Designing an antibody Fv against an archaeal protein adenylyltransferase

The target is a protein adenylyltransferase from Archaea, possibly just one domain of it. The site is a largely helical surface with adjoining loops, where acidic side chains lie among aromatic, aliphatic and basic ones.

Target sequence: MGRNGIEEIKEFQKRVNEEFNPEVFILFGSRARGDYLKESDYDFIIVSRKFEGIHFLERIYRVLELWDYDWDVDILPYTPEEFSVKKDQIGIVNEAVKQGIVLEESI

Starting Fv: VH: QVQLVQSGAEVKKPGASVKVSCKAFGYTSTSSTSHWVRQAPGQGLEWVGWINLRKGLTNYAQKFQGRVTMTRDTSISTAYMELSRLRSDDTAVYYCARHDKSLSPSLAFAYWGQGTMVTVSS VL: DIQMTQSPSSVSASVGDRVTIACRASQSISNRLNWYQQRPGKAPQLLIYAASSLASGVPSRFSGSGSGTDFTLTINSLQPEDFATYYCQQSQNSPYTFGGGTKLEIK

Residues are numbered sequentially along each chain, not by an antibody convention. Every structure and every effect on binding here is computed, not measured.

Trial 1. Heavy-chain S32H changes a CDR-H1 serine that has no steady contact with the target. Bearing this edit, the binder is predicted to bind about as strongly as before. The histidine finds no lasting partner either, and heavy-chain S31 loses its hydrogen bond to target E65. The starting design remains the running best.

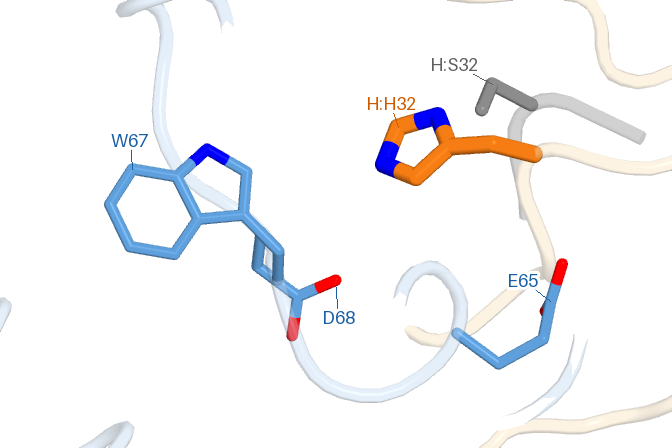
Heavy-chain S32H near target E65, W67 and D68, with the old side chain gray, the new one orange and target residues blue. Throughout, dashed lines are the polar contacts of just the one model drawn; the description keeps to bonds found in a majority of the models.

Trial 2. Light-chain Y96K replaces a CDR-L3 tyrosine that hydrogen-bonds to target E58 and lies against E58 and Y61. Predicted affinity improves, and the edit is carried forward. The lysine forms a salt bridge with E58. In this pose the charge pairing apparently outweighs the lost packing and the hydrogen bonds to E58 given up by heavy-chain W50 and N59.

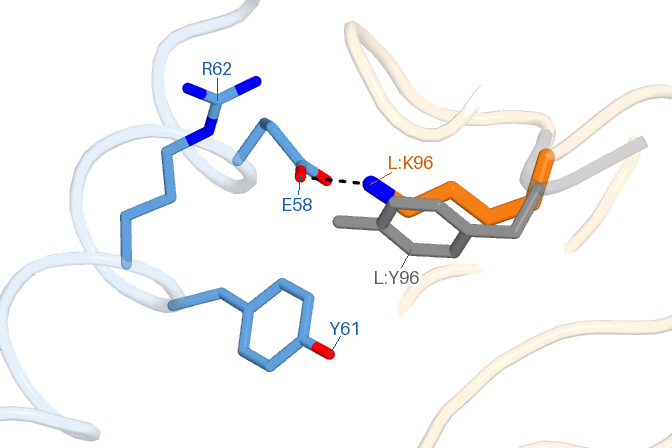
Light-chain Y96K with target E58, Y61 and R62.

Trial 3. Heavy-chain T33S in CDR-H1 comes with heavy-chain H99R in CDR-H3. The threonine rests on target Y61 and hydrogen-bonds to E65, while the histidine packs against and hydrogen-bonds to both. The variant is predicted to perform far worse than the running best. It has no reliable placement on the target, so contacts cannot tell us which edit is responsible.

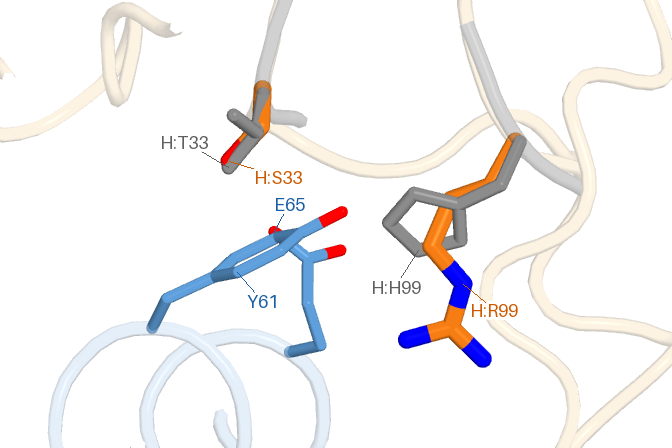
Heavy-chain T33S and H99R laid onto the earlier pose, with target Y61 and E65.

Trial 4. Heavy-chain H99R now comes alone, replacing that histidine against target Y61 and E65. Adding it should make binding weaker. The arginine forms a salt bridge with E65 but gives up Y61, and heavy-chain P105 leaves target E19. The charge suits the site, so the difficulty is probably fitting a longer side chain into these surroundings.

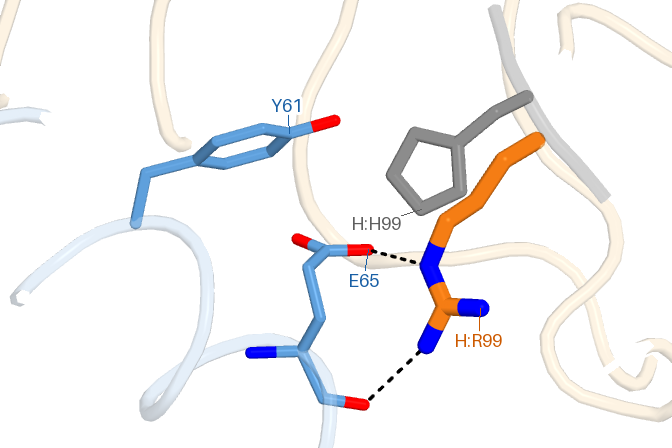
Heavy-chain H99R with target Y61 and E65.

Trial 5. Heavy-chain S32T and T33S join light-chain S94I in CDR-L3. Beforehand, S32 grazes target E65, T33 engages target Y61 and E65, and S94 hydrogen-bonds to target E58. Once these edits are introduced, the modelled interaction weakens. T32 and S33 only brush E65, while I94 lies against target H55 and E58 without the hydrogen bond. Taking polar partners from these carboxylates is a plausible cost, though no edit is isolated.

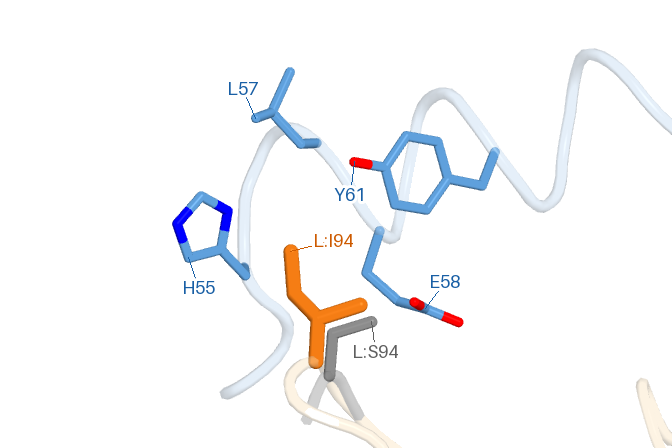
Light-chain S94I with target H55, L57, E58 and Y61.

Trial 6. The edits are heavy-chain K55F, H99R and K101R. K55, in CDR-H2, pairs with target D74 and hydrogen-bonds to the V73 backbone; H99 holds target Y61 and E65; and K101, in CDR-H3, pairs with target D68. Predicted binding is sharply down. No dependable pose emerges, which leaves the loss unexplained.

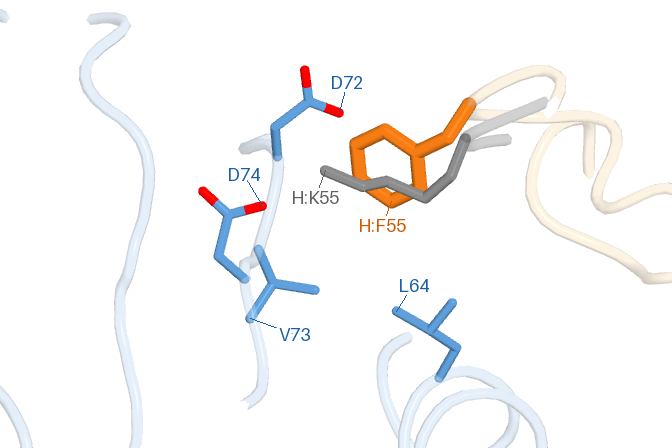
Heavy-chain K55F laid onto the earlier pose, with target L64, D72, V73 and D74.

Trial 7. Heavy-chain L107M in CDR-H3 accompanies light-chain N93Y in CDR-L3. The leucine sits on target Y61 and R62, and the asparagine touches target H55 and hydrogen-bonds to the backbone of G53 and H55. With both edits, the binder is expected to bind much less strongly. It cannot be placed with confidence. A bulky tyrosine may be unable to reproduce the asparagine's close backbone bonding, but that is conjecture.

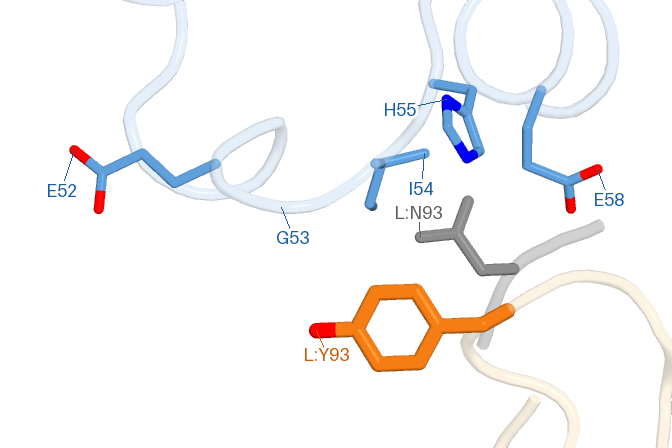
Light-chain N93Y with target E52, G53, I54, H55 and E58.

Trial 8. Heavy-chain T33G and H99R replace the threonine and histidine that share target Y61 and E65. Computed affinity is greatly reduced. The pose shifts: G33 has no steady contact, and R99 bonds to the E65 backbone and pairs with target D68, close to the like charge of target R15. Heavy-chain H35 also lets go of Y61, so the loss may reflect a loosened grip around that ring.

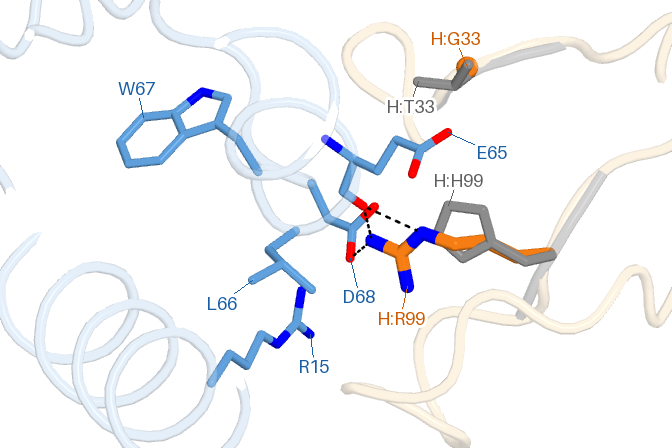
Heavy-chain T33G and H99R with target R15, E65 and D68, the old binder laid onto the new pose.

Trial 9. Heavy-chain T33E and W50T come with light-chain N93S. T33 engages target Y61 and E65, W50 in CDR-H2 covers target L57 and Y61, and N93 bonds to the target backbone at G53 and H55. The variant is predicted to fall far below the running best, and it has no trustworthy pose. A carboxylate beside E65 and the loss of a large aromatic surface are both plausible costs, but the effects cannot be separated.

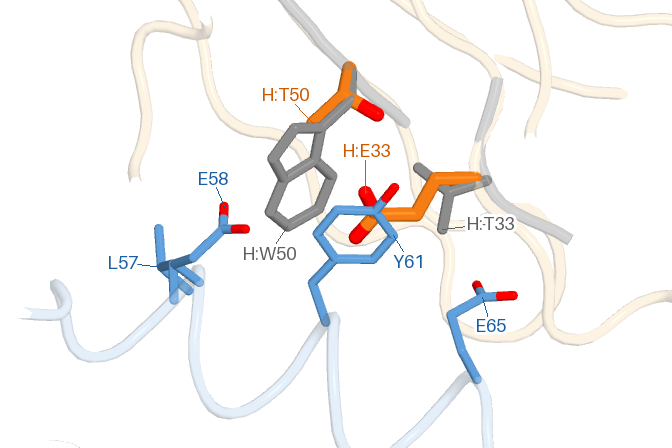
Heavy-chain T33E and W50T laid onto the earlier pose, with target L57, E58, Y61 and E65.

Trial 10. Heavy-chain K101R and L107Y change the lysine paired with target D68 and the leucine on target Y61 and R62. Adding them should make binding tighter, and both are carried forward. R101 keeps the salt bridge, although it approaches target R15. Y107 preserves the leucine's packing, extends it to target E19 and E65, and hydrogen-bonds to E19. A ring tipped with a hydroxyl seems well suited to this partly acidic patch, though R101 may share the credit.

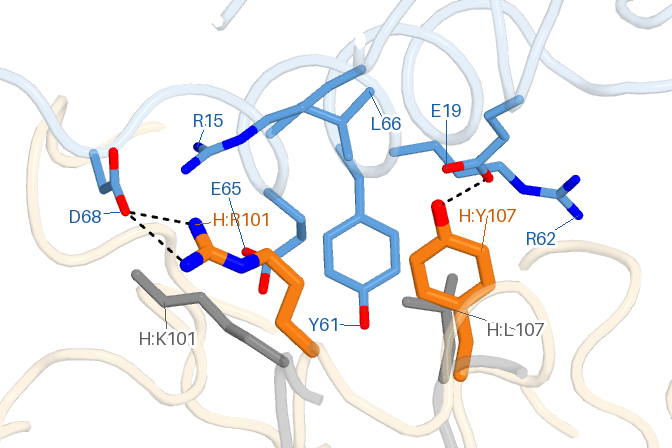
Heavy-chain K101R and L107Y with target R15, E19, Y61, R62, E65 and D68.

Trial 11. Heavy-chain H99R is made in the new running best, where the histidine only grazes target Y61 and E65. With it in place, the predicted interaction weakens. The arginine bridges target E19 and E65, but heavy-chain S31 loses its bond to E65, and heavy-chain H35 and N52 lose their packing against target Y61 and L64, respectively. The salt bridges apparently do not repay the disturbance around them.

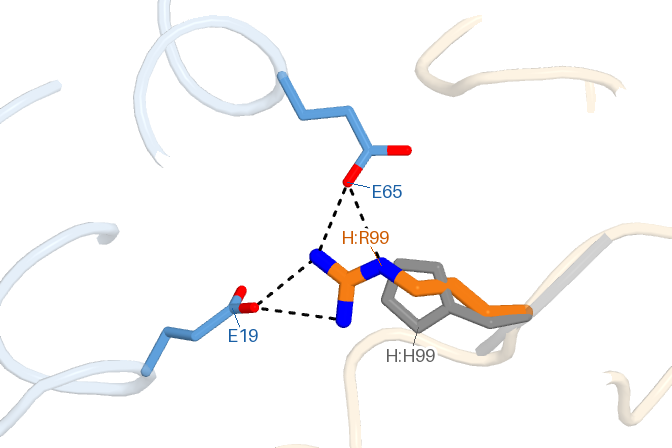
Heavy-chain H99R with target E19 and E65, the old binder laid onto the new pose.

Trial 12. Heavy-chain N52L and H99R are combined with light-chain K96Y, which restores the original tyrosine. N52, in CDR-H2, touches target L64, H99 brushes target Y61 and E65, and K96 pairs with target E58. Predicted binding is up, and all three edits are kept. In a shifted pose, L52 lies against L64 and E65, R99 bridges target E19 and E65, and Y96 packs against and hydrogen-bonds to E58. Light-chain R32 gains bonds to the target backbone at K50 and E52, while heavy-chain T33 and H35 leave Y61. The accompanying edits may let the interface settle around the arginine, but their separate roles are unknown.

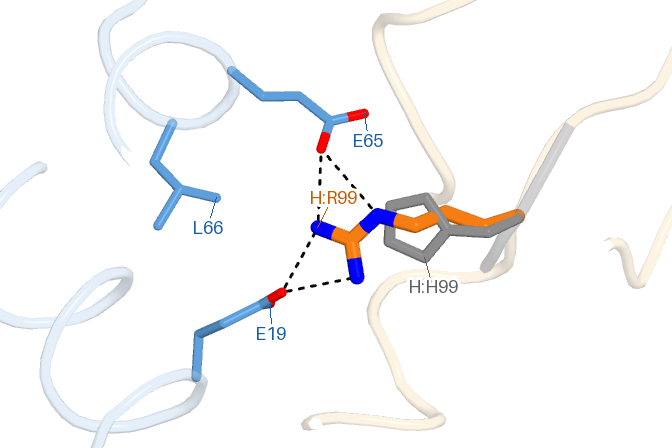
Heavy-chain H99R with target E19, E65 and L66, the old binder laid onto the new pose.

Trial 13. The edits are heavy-chain T33G and K55F. T33 now hydrogen-bonds to target E65 through both backbone and side chain, and K55 merely skims target W67 and W71. Bearing the pair, the binder is predicted to bind more strongly, and it becomes the running best. G33 keeps the backbone bond, F55 nestles against target L64, W67 and V73, and heavy-chain H35 regains its hydrogen bond to target Y61. Both edits earlier belonged to much poorer variants. The difference may be that the lysine now has no salt bridge to lose, and position 33 can work through its backbone.

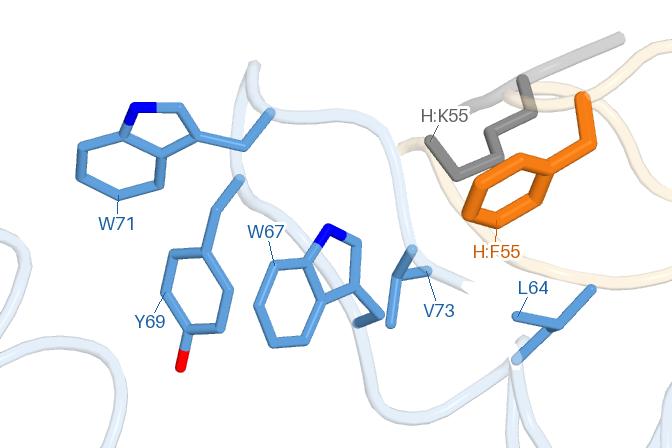
Heavy-chain K55F with target L64, W67, Y69, W71 and V73.

Trial 14. Light-chain Q92F replaces a CDR-L3 glutamine that touches target G53 and bonds to its backbone, while its own backbone bonds to target R62. Predicted affinity is essentially unchanged, and the edit is not kept. The phenylalanine retains the G53 packing and the R62 bond. The G53 hydrogen bond goes, as do the contacts of light-chain R32 with target K50, E52 and I54. The contacts do not explain why this costs so little.

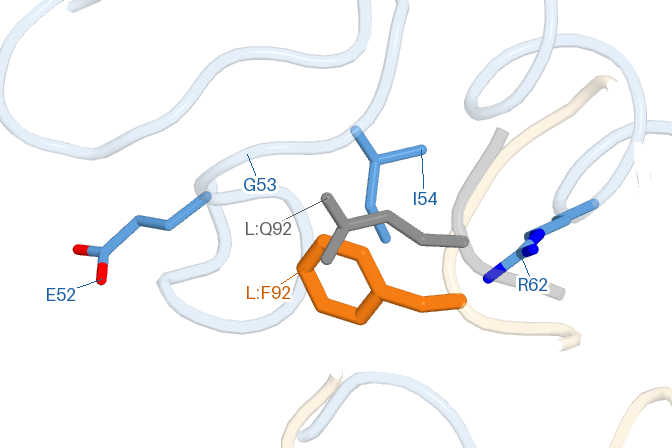
Light-chain Q92F with target E52, G53, I54 and R62.

Trial 15. Heavy-chain Y107M is paired with light-chain S94Y. Y107 hydrogen-bonds to target E19 and E65 while resting on Y61 and R62, and S94 bonds to target E58 through backbone and side chain. The variant is predicted to perform worse than the running best and is set aside. M107 keeps the packing and Y94 lies against target H55 and E58, but the hydrogen bonds at both positions vanish. As in trial 5, packing seems a poor substitute for bonding to the carboxylates, though neither edit is tested alone.

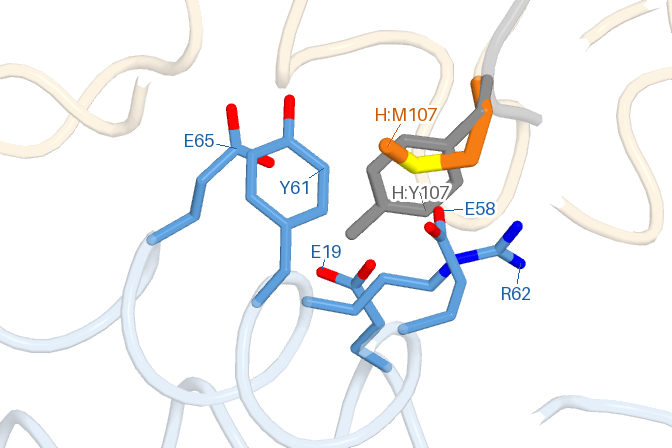
Heavy-chain Y107M with target E19, E58, Y61, R62 and E65.

The best design overall comes from trial 13. It carries heavy-chain T33G, N52L, K55F, H99R, K101R and L107Y, with the light chain back at its starting sequence. It is predicted to bind far better than the start, through a confidently modelled interface.

Final Fv: VH: QVQLVQSGAEVKKPGASVKVSCKAFGYTSTSSGSHWVRQAPGQGLEWVGWILLRFGLTNYAQKFQGRVTMTRDTSISTAYMELSRLRSDDTAVYYCARRDRSLSPSYAFAYWGQGTMVTVSS VL: DIQMTQSPSSVSASVGDRVTIACRASQSISNRLNWYQQRPGKAPQLLIYAASSLASGVPSRFSGSGSGTDFTLTINSLQPEDFATYYCQQSQNSPYTFGGGTKLEIK

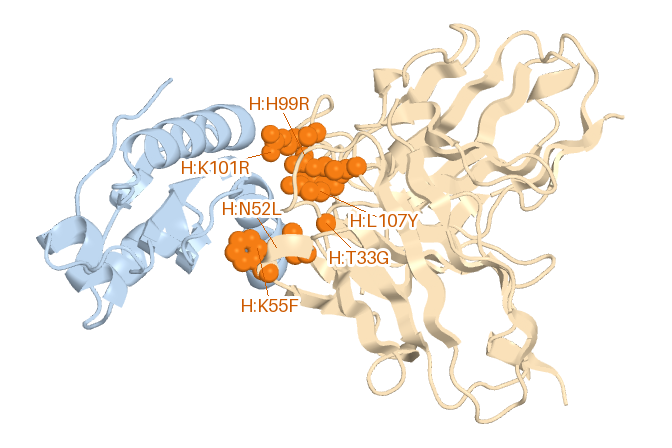
The final complex, with the target pale blue, the binder pale orange and side chains that differ from the start as orange spheres.

For this target, the predictions favor hydrophobic packing bordered by partners for the acidic residues. Heavy-chain W50, L52 and F55 lay aromatic and aliphatic side chains across target L57, Y61, L64, W67 and V73, while heavy-chain H35 bonds to Y61. Target E19 and E65 take a tyrosine at heavy-chain 107 and an arginine at 99, and E65 also accepts a backbone bond from heavy-chain G33. Heavy-chain R54 grips the target loop from W67 to D70. On the light chain, the hydroxyls of S94 and Y96 serve target E58, and the compact, polar N93 bonds to the target backbone at G53 and H55.

The predictions disfavor combinations that put bulky side chains at light-chain 94, replace light-chain N93, or shrink heavy-chain W50 while setting an acid beside target E65. They also caution against counting on a salt bridge alone: arginine at heavy-chain 99 lowers predicted binding as a single edit, and enters an improved design only when other residues and the pose change with it.